# Reshaping a minibinder against lactoylglutathione lyase

The target is a bacterial lactoylglutathione lyase, an enzyme that helps detoxify methylglyoxal. The binding site lies mainly along two of its helices, one near the start of the chain and one much later.

Target sequence: MSEFRFLHTMIRVFDLDKSISFYTDILGMKLLRKSDYPDGKFTLAFVGYGGEEDHTVIELTHNWDQSEPYEIGNGFGHLALGVPDIYKTCESLRISGAKIVREPGPMKHGKTVIAFIEDPDGYKIELIEKK

Starting minibinder, 94 residues: SEENLSPEERKKLAKKLARKFARRLRKAAFAFVDAVMEAKEKGKSKKEVEKEYKKFLKQLKEYLKELKKYGIDQDDLGKGAGKAGEELFKKYLN

All structures and outcomes described here are computed from models of the interface, not measured.

At the outset, binder helix 1 spans the site, forming salt bridges with target Asp25 and Lys88, while side chains from binder helices 1, 2 and 3 gather around target Ile95. Each design applies several swaps to the best binder so far, the incumbent, and is compared with it. Residues belong to the binder unless labeled as the target's.

## Helix 1 and its neighbors

The first design makes F30Q and V33N in helix 1, where Phe30 rests on target Ser92 and Val33 on target Glu91 and Ile95. Predicted binding is much weaker, and the binder has no reliable placement. Losing nonpolar surface may be responsible, though the two swaps cannot be judged separately.

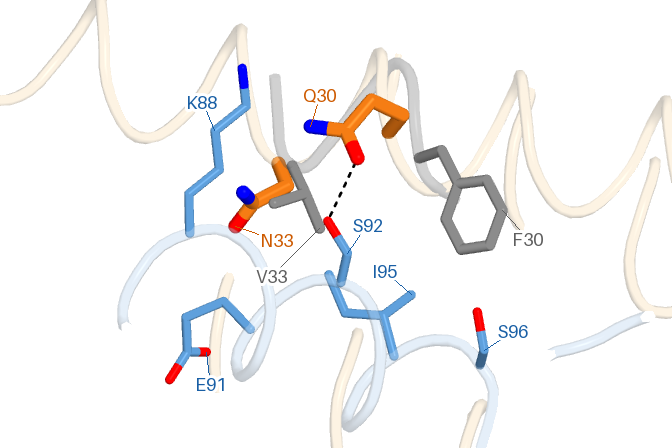
V33N and F30Q, with old side chains in gray, new ones in orange, and target residues including Glu91, Ser92 and Ile95 in blue. Here and below, any dashes link polar atoms that lie close in one sampled model; the text follows the consensus of the predictions, so the two can differ.

R26Q comes with F30L. Arg26 forms a salt bridge with target Asp25 and lies against target Ile26, while Phe30 meets target Ser92. The calculation strongly disfavors the pair and yields no trustworthy complex. Glutamine lacks arginine's charge and reach, which may matter here.

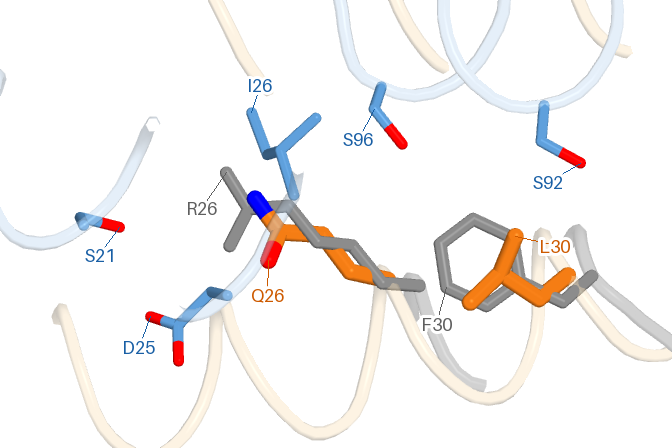
R26Q and F30L beside target Asp25, Ile26 and Ser92.

Another design combines F30I, V49A, L77Q and K90E. Phe30 touches target Ser92, and Leu77 in helix 3 touches target Ser96; Val49 and Lys90 have no lasting target contact. Computed binding is far weaker. With no dependable pose, the contacts cannot say why.

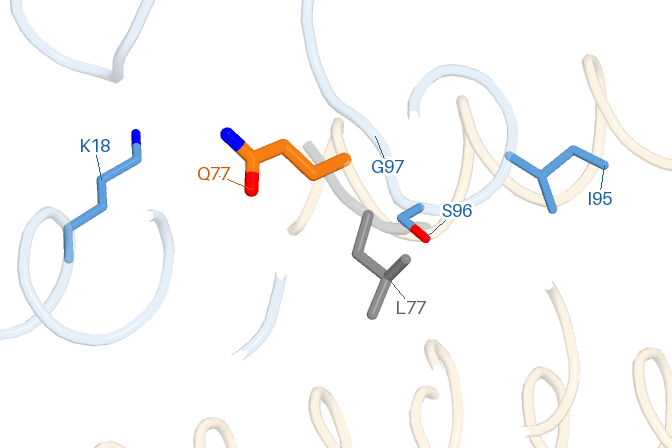
L77Q near target Lys18, Ile95, Ser96 and Gly97.

R23K, F32L, D34Q and A81Q span the site. Arg23 and Asp34 form salt bridges with target Asp25 and Lys88, respectively, while Phe32 leans on target Ile95 and Ala81 grazes it. This design is heavily disfavored by the calculation, and its placement is uncertain. Disturbed charge pairing and altered packing are both plausible causes.

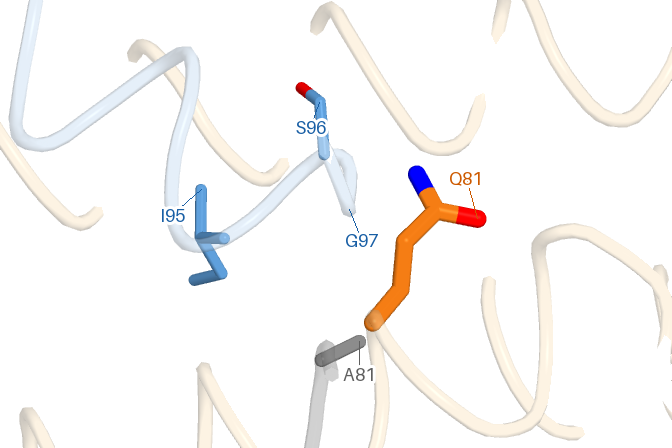
A81Q alongside target Ile95, Ser96 and Gly97.

Next are R23H, V33N, A84Y and G85W. Arg23 pairs with target Asp25; Val33 and Ala84 sit against target Ile95, which Gly85 only brushes. Predicted binding weakens sharply, with no convincing pose. Large rings at two small positions might keep helix 3 from approaching the target.

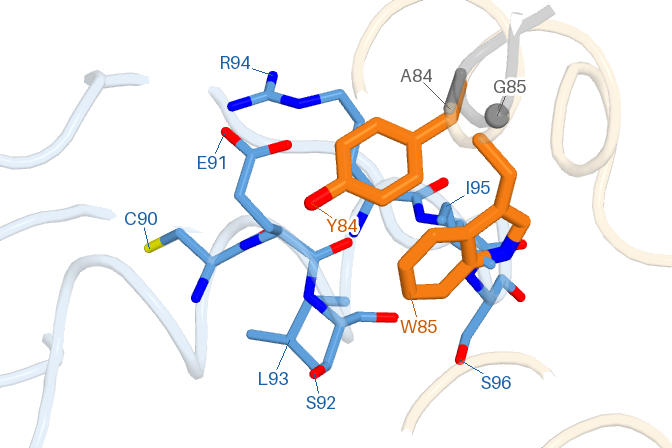
A84Y and G85W, laid onto the earlier design's pose, near target Glu91, Arg94 and Ile95.

R23L and R26N replace both arginines that pair with target Asp25. Modeled binding is weaker. Leu23 still touches that aspartate, Asn26 hydrogen-bonds to target Ser96, and Arg19 picks up a salt bridge to target Asp25. The new arrangement apparently falls short of replacing the lost positive charges.

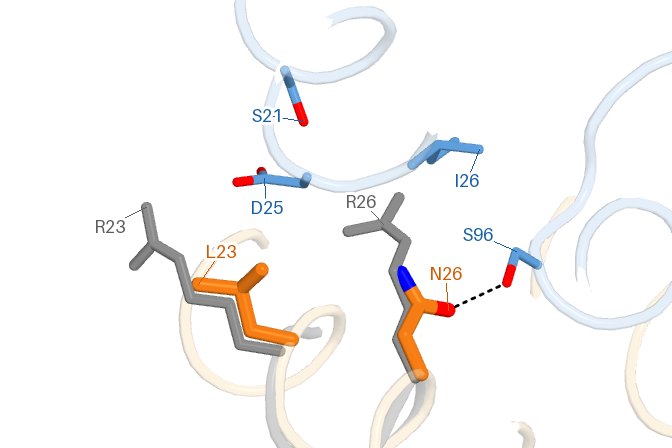
R26N and R23L with target Asp25, Ile26 and Ser96.

F30Y adds a hydroxyl to the ring on target Ser92, and A84M lengthens a side chain lying against target Arg94 and Ile95. The calculation disfavors this by a wide margin and cannot place the binder with confidence. Crowding at position 84 would fit both this result and the earlier tyrosine there.

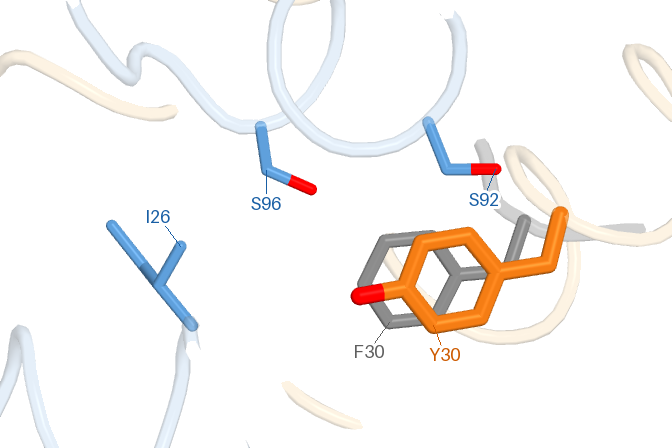
F30Y near target Ile26, Ser92 and Ser96.

## Around target Asp25 and Ile95

With the starting binder still the incumbent, A22L in helix 1 and K91R in helix 3 change residues that make no consistent target contact. Predicted binding is much stronger, and both swaps enter the new incumbent.

Leu22 settles against target Asp25 and Ile26. Arg91 forms a salt bridge with target Glu91, although it also approaches the positive target Arg94. Elsewhere, Arg19 gains a hydrogen bond to target Thr24 and a salt bridge to target Asp25, and Leu25 replaces Leu77 against target Ser96. Both longer side chains seem to reach surface their predecessors miss, but their shares of the gain are unknown.

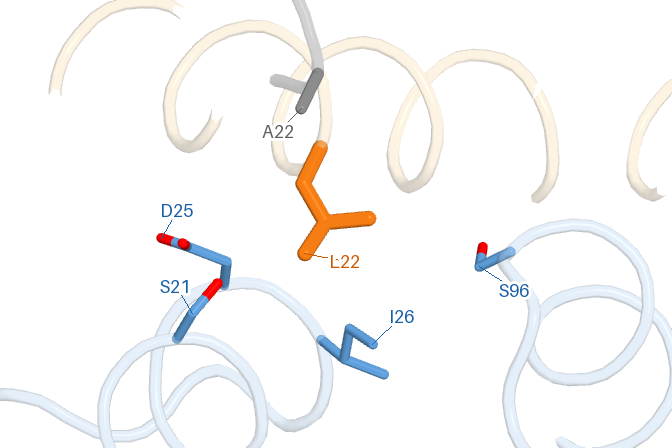
A22L beside target Ser21, Asp25 and Ile26.

R23M and A81G alter the arginine paired with target Asp25 and the alanine now resting on target Ile95. The result is far weaker predicted binding. Met23 has no stable target contact, Gly81 only skims the surface, and Lys15 loses a salt bridge to target Asp17. New salt bridges from Arg26 and Asp76 apparently do not compensate.

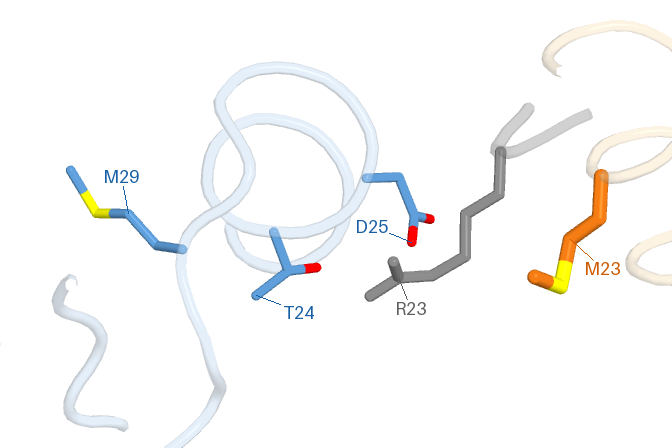
R23M with target Thr24, Asp25 and Met29.

L22A, R23D, F30I and L77M follow. Leu22 and Arg23 contact target Asp25, Phe30 lies on target Lys88 and Ser92, and Leu77 grazes target Ser96 and Gly97. The calculation strongly disfavors the set. Ala22 no longer reaches the target, Ile30 and Met77 touch it lightly, and Arg19 loses its polar links. Asp23 sits close to target Asp25, probably turning attraction into repulsion.

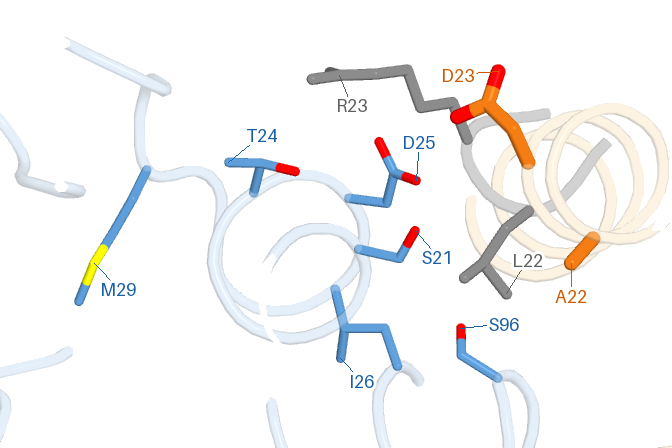
L22A and R23D near target Thr24, Asp25 and Ile26.

F30R puts a charge where Phe30 meets target Lys88 and Ser92, while A81I enlarges the residue on target Ile95. Computed binding is much weaker, and no reliable complex emerges. Repulsion from the target lysine or crowding by the branched isoleucine could contribute.

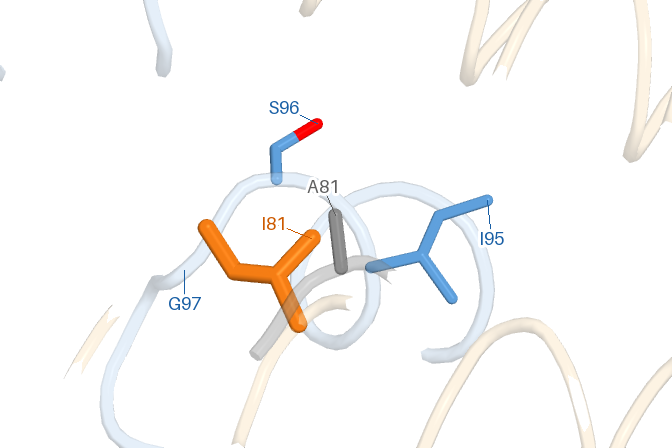
A81I next to target Ile95, Ser96 and Gly97.

L22S and R23P change adjacent residues: Leu22 covers target Asp25 and Ile26, and Arg23 pairs with that aspartate. Predicted binding falls steeply, leaving the pose unresolved. Serine offers little nonpolar surface, and proline removes the charge and may distort helix 1.

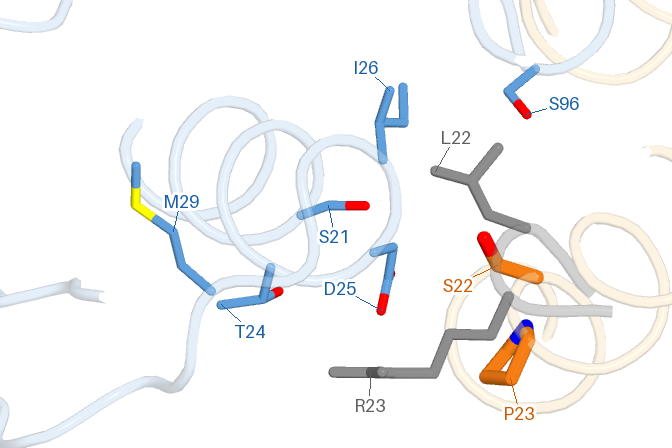
L22S and R23P beside target Thr24, Asp25 and Ile26.

In the next design, D34S replaces the salt-bridge partner of target Lys88, and A81Y replaces the alanine against target Ile95. It is strongly disfavored by the calculation, with no credible placement. Either the missing charge or the added bulk could explain this.

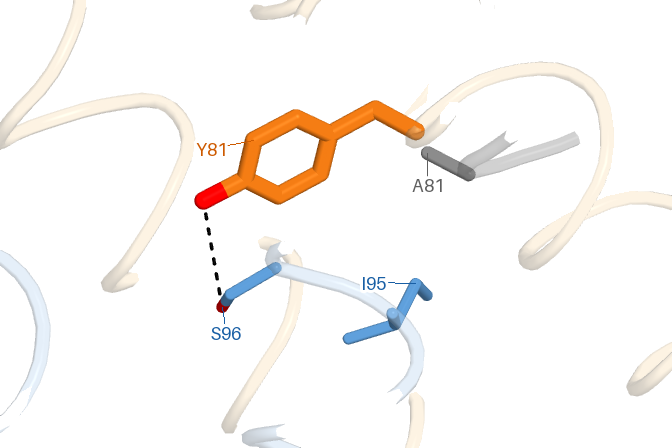
A81Y with target Ile95 and Ser96.

R23K and A81F revisit the contacts with target Asp25 and Ile95, respectively. Modeled binding is far weaker. Phe81 does fit against target Ile95 and Ser96, but Lys23 hardly reaches target Asp25, and Lys15 and Arg19 lose their salt bridges. Lysine may be a poor stand-in for arginine, or the ring may shift the binder enough to loosen distant contacts.

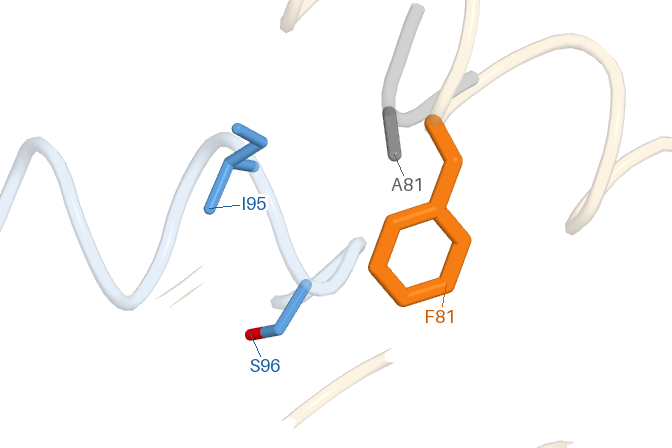
A81F with target Ile95 and Ser96.

## The target helix from Tyr87 to Ser96

K12E changes a residue with no regular target contact, and M37F changes one lying on target Lys88 and Glu91. The calculation heavily disfavors the pair. Phe37 adds contact with target Tyr87, while Leu25 leaves target Ser96 and Phe30 leaves target Lys88. Those losses or the charge reversal might be responsible; the contacts do not settle it.

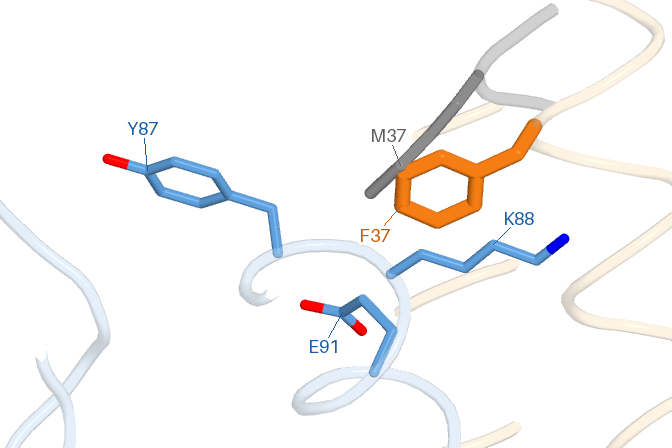
M37F near target Tyr87, Lys88 and Glu91.

F30Q is paired with Y63W. Phe30 rests on target Lys88 and Ser92, whereas Tyr63 in helix 2 has no persistent target contact. Predicted binding is stronger, making this the incumbent. Gln30 only brushes target Ser92, Trp63 stays off the interface, and Arg91 is no longer close to target Arg94. Reduced repulsion may help, but the contacts offer no clear explanation. The ring at position 30 appears dispensable here, which casts more suspicion on V33N in the first design.

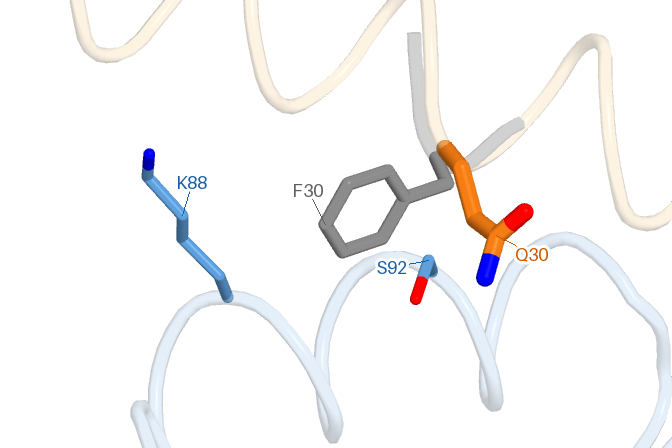
F30Q beside target Lys88 and Ser92.

Q30I, M37F, E62K and G85A come together. Gln30 grazes target Ser92, Met37 now rests on target Lys88, Glu62 has no steady target partner, and Gly85 skims target Ile95. The calculation favors the design, and all four swaps join the incumbent.

Phe37 spreads across target Tyr87, Lys88 and Glu91, and Ala85 nestles against target Ile95. Ile30 remains a light contact, and Lys62 makes none. Arg26 gains hydrogen bonds to target Ser96 and the backbone of target Ser92, while Arg91 again nears target Arg94. Fuller packing probably helps, though the earlier result with M37F warns against crediting that swap alone.

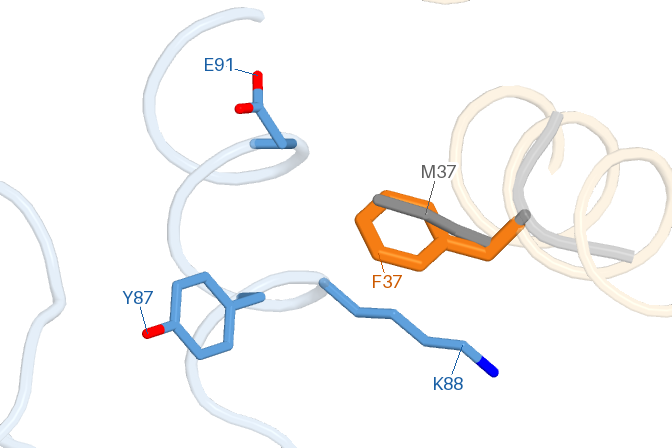
M37F alongside target Tyr87, Lys88 and Glu91.

L25I, R26E, V33A and A81S act on the middle of the interface. Leu25 touches target Ser96, and Arg26 hydrogen-bonds to target Ile26, Ser92 and Ser96. Val33 sits among target Lys88, Glu91 and Ser92, and Ala81 meets target Ile95. Computed binding is much weaker, without a dependable pose. Glutamate's side chain cannot donate arginine's hydrogen bonds, a likely part of the loss.

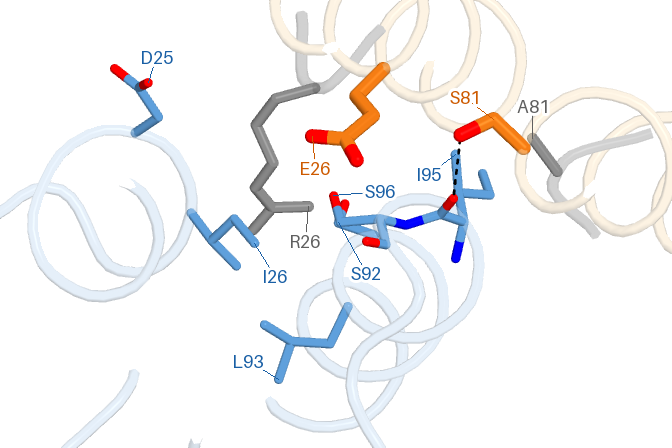
R26E and A81S near target Ile26, Ser92, Ile95 and Ser96.

F37L and F56N replace two rings: Phe37 on target Tyr87, Lys88 and Glu91, and Phe56 from helix 2 on target Ile95. Predicted binding weakens greatly. Neither new residue keeps a lasting target contact, Leu22 leaves target Ile26, and Arg26 loses its hydrogen bonds to target Ser92. The smaller side chains seem unable to span the gap.

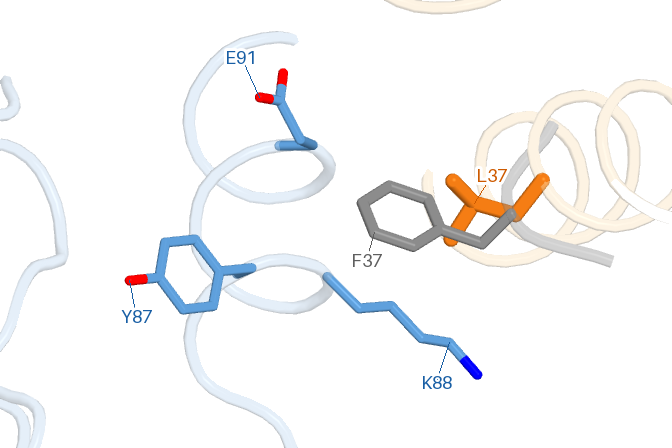
F37L with target Tyr87, Lys88 and Glu91.

## The whole interface

The best design is the incumbent carrying A22L, F30I, M37F, E62K, Y63W, G85A and K91R. Its predicted binding is much stronger than the starting binder's, and its interface is modeled with confidence.

Final sequence: SEENLSPEERKKLAKKLARKFLRRLRKAAIAFVDAVFEAKEKGKSKKEVEKEYKKFLKQLKKWLKELKKYGIDQDDLGKGAGKAAEELFKRYLN

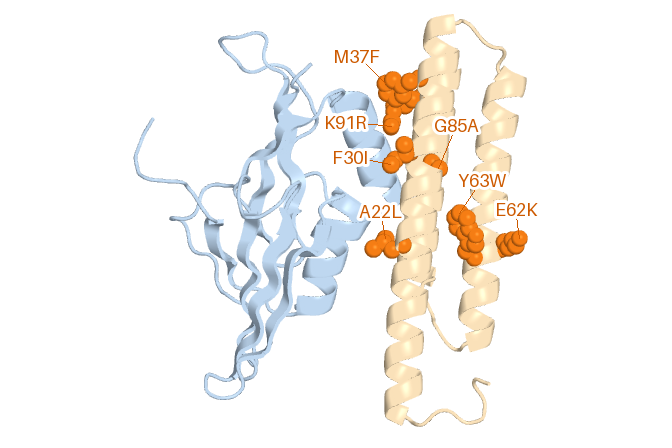
The final complex, with the target in pale blue, the binder in pale orange, and side chains that differ from the start as orange spheres.

Because no swap is tested alone, preferences at single positions are inferences. Along the target's earlier helix, the predictions favor positive side chains backed by nonpolar packing: Lys15 toward target Asp17, Arg19 and Arg23 toward target Asp25, and Leu22 against target Ile26. Arg26 links the two target helices through hydrogen bonds. Every design replacing Arg23 or Arg26 is disfavored, even with lysine at position 23.

Around target Ile95, the predictions favor aromatic Phe32 and Phe56 together with small alanines at positions 81, 84 and 85. Nearby, they favor nonpolar Val33, an aromatic Phe37 reaching target Tyr87, and complementary charges from Asp34 to target Lys88 and from Arg91 to target Glu91. Position 30 can accept glutamine or isoleucine in a suitable background.

The calculations argue against acidic residues at binder positions 23 and 26, asparagine at 33, loss of the charge at 34, smaller replacements for the rings at 32, 37 and 56, and bulky side chains where helix 3 meets target Ile95.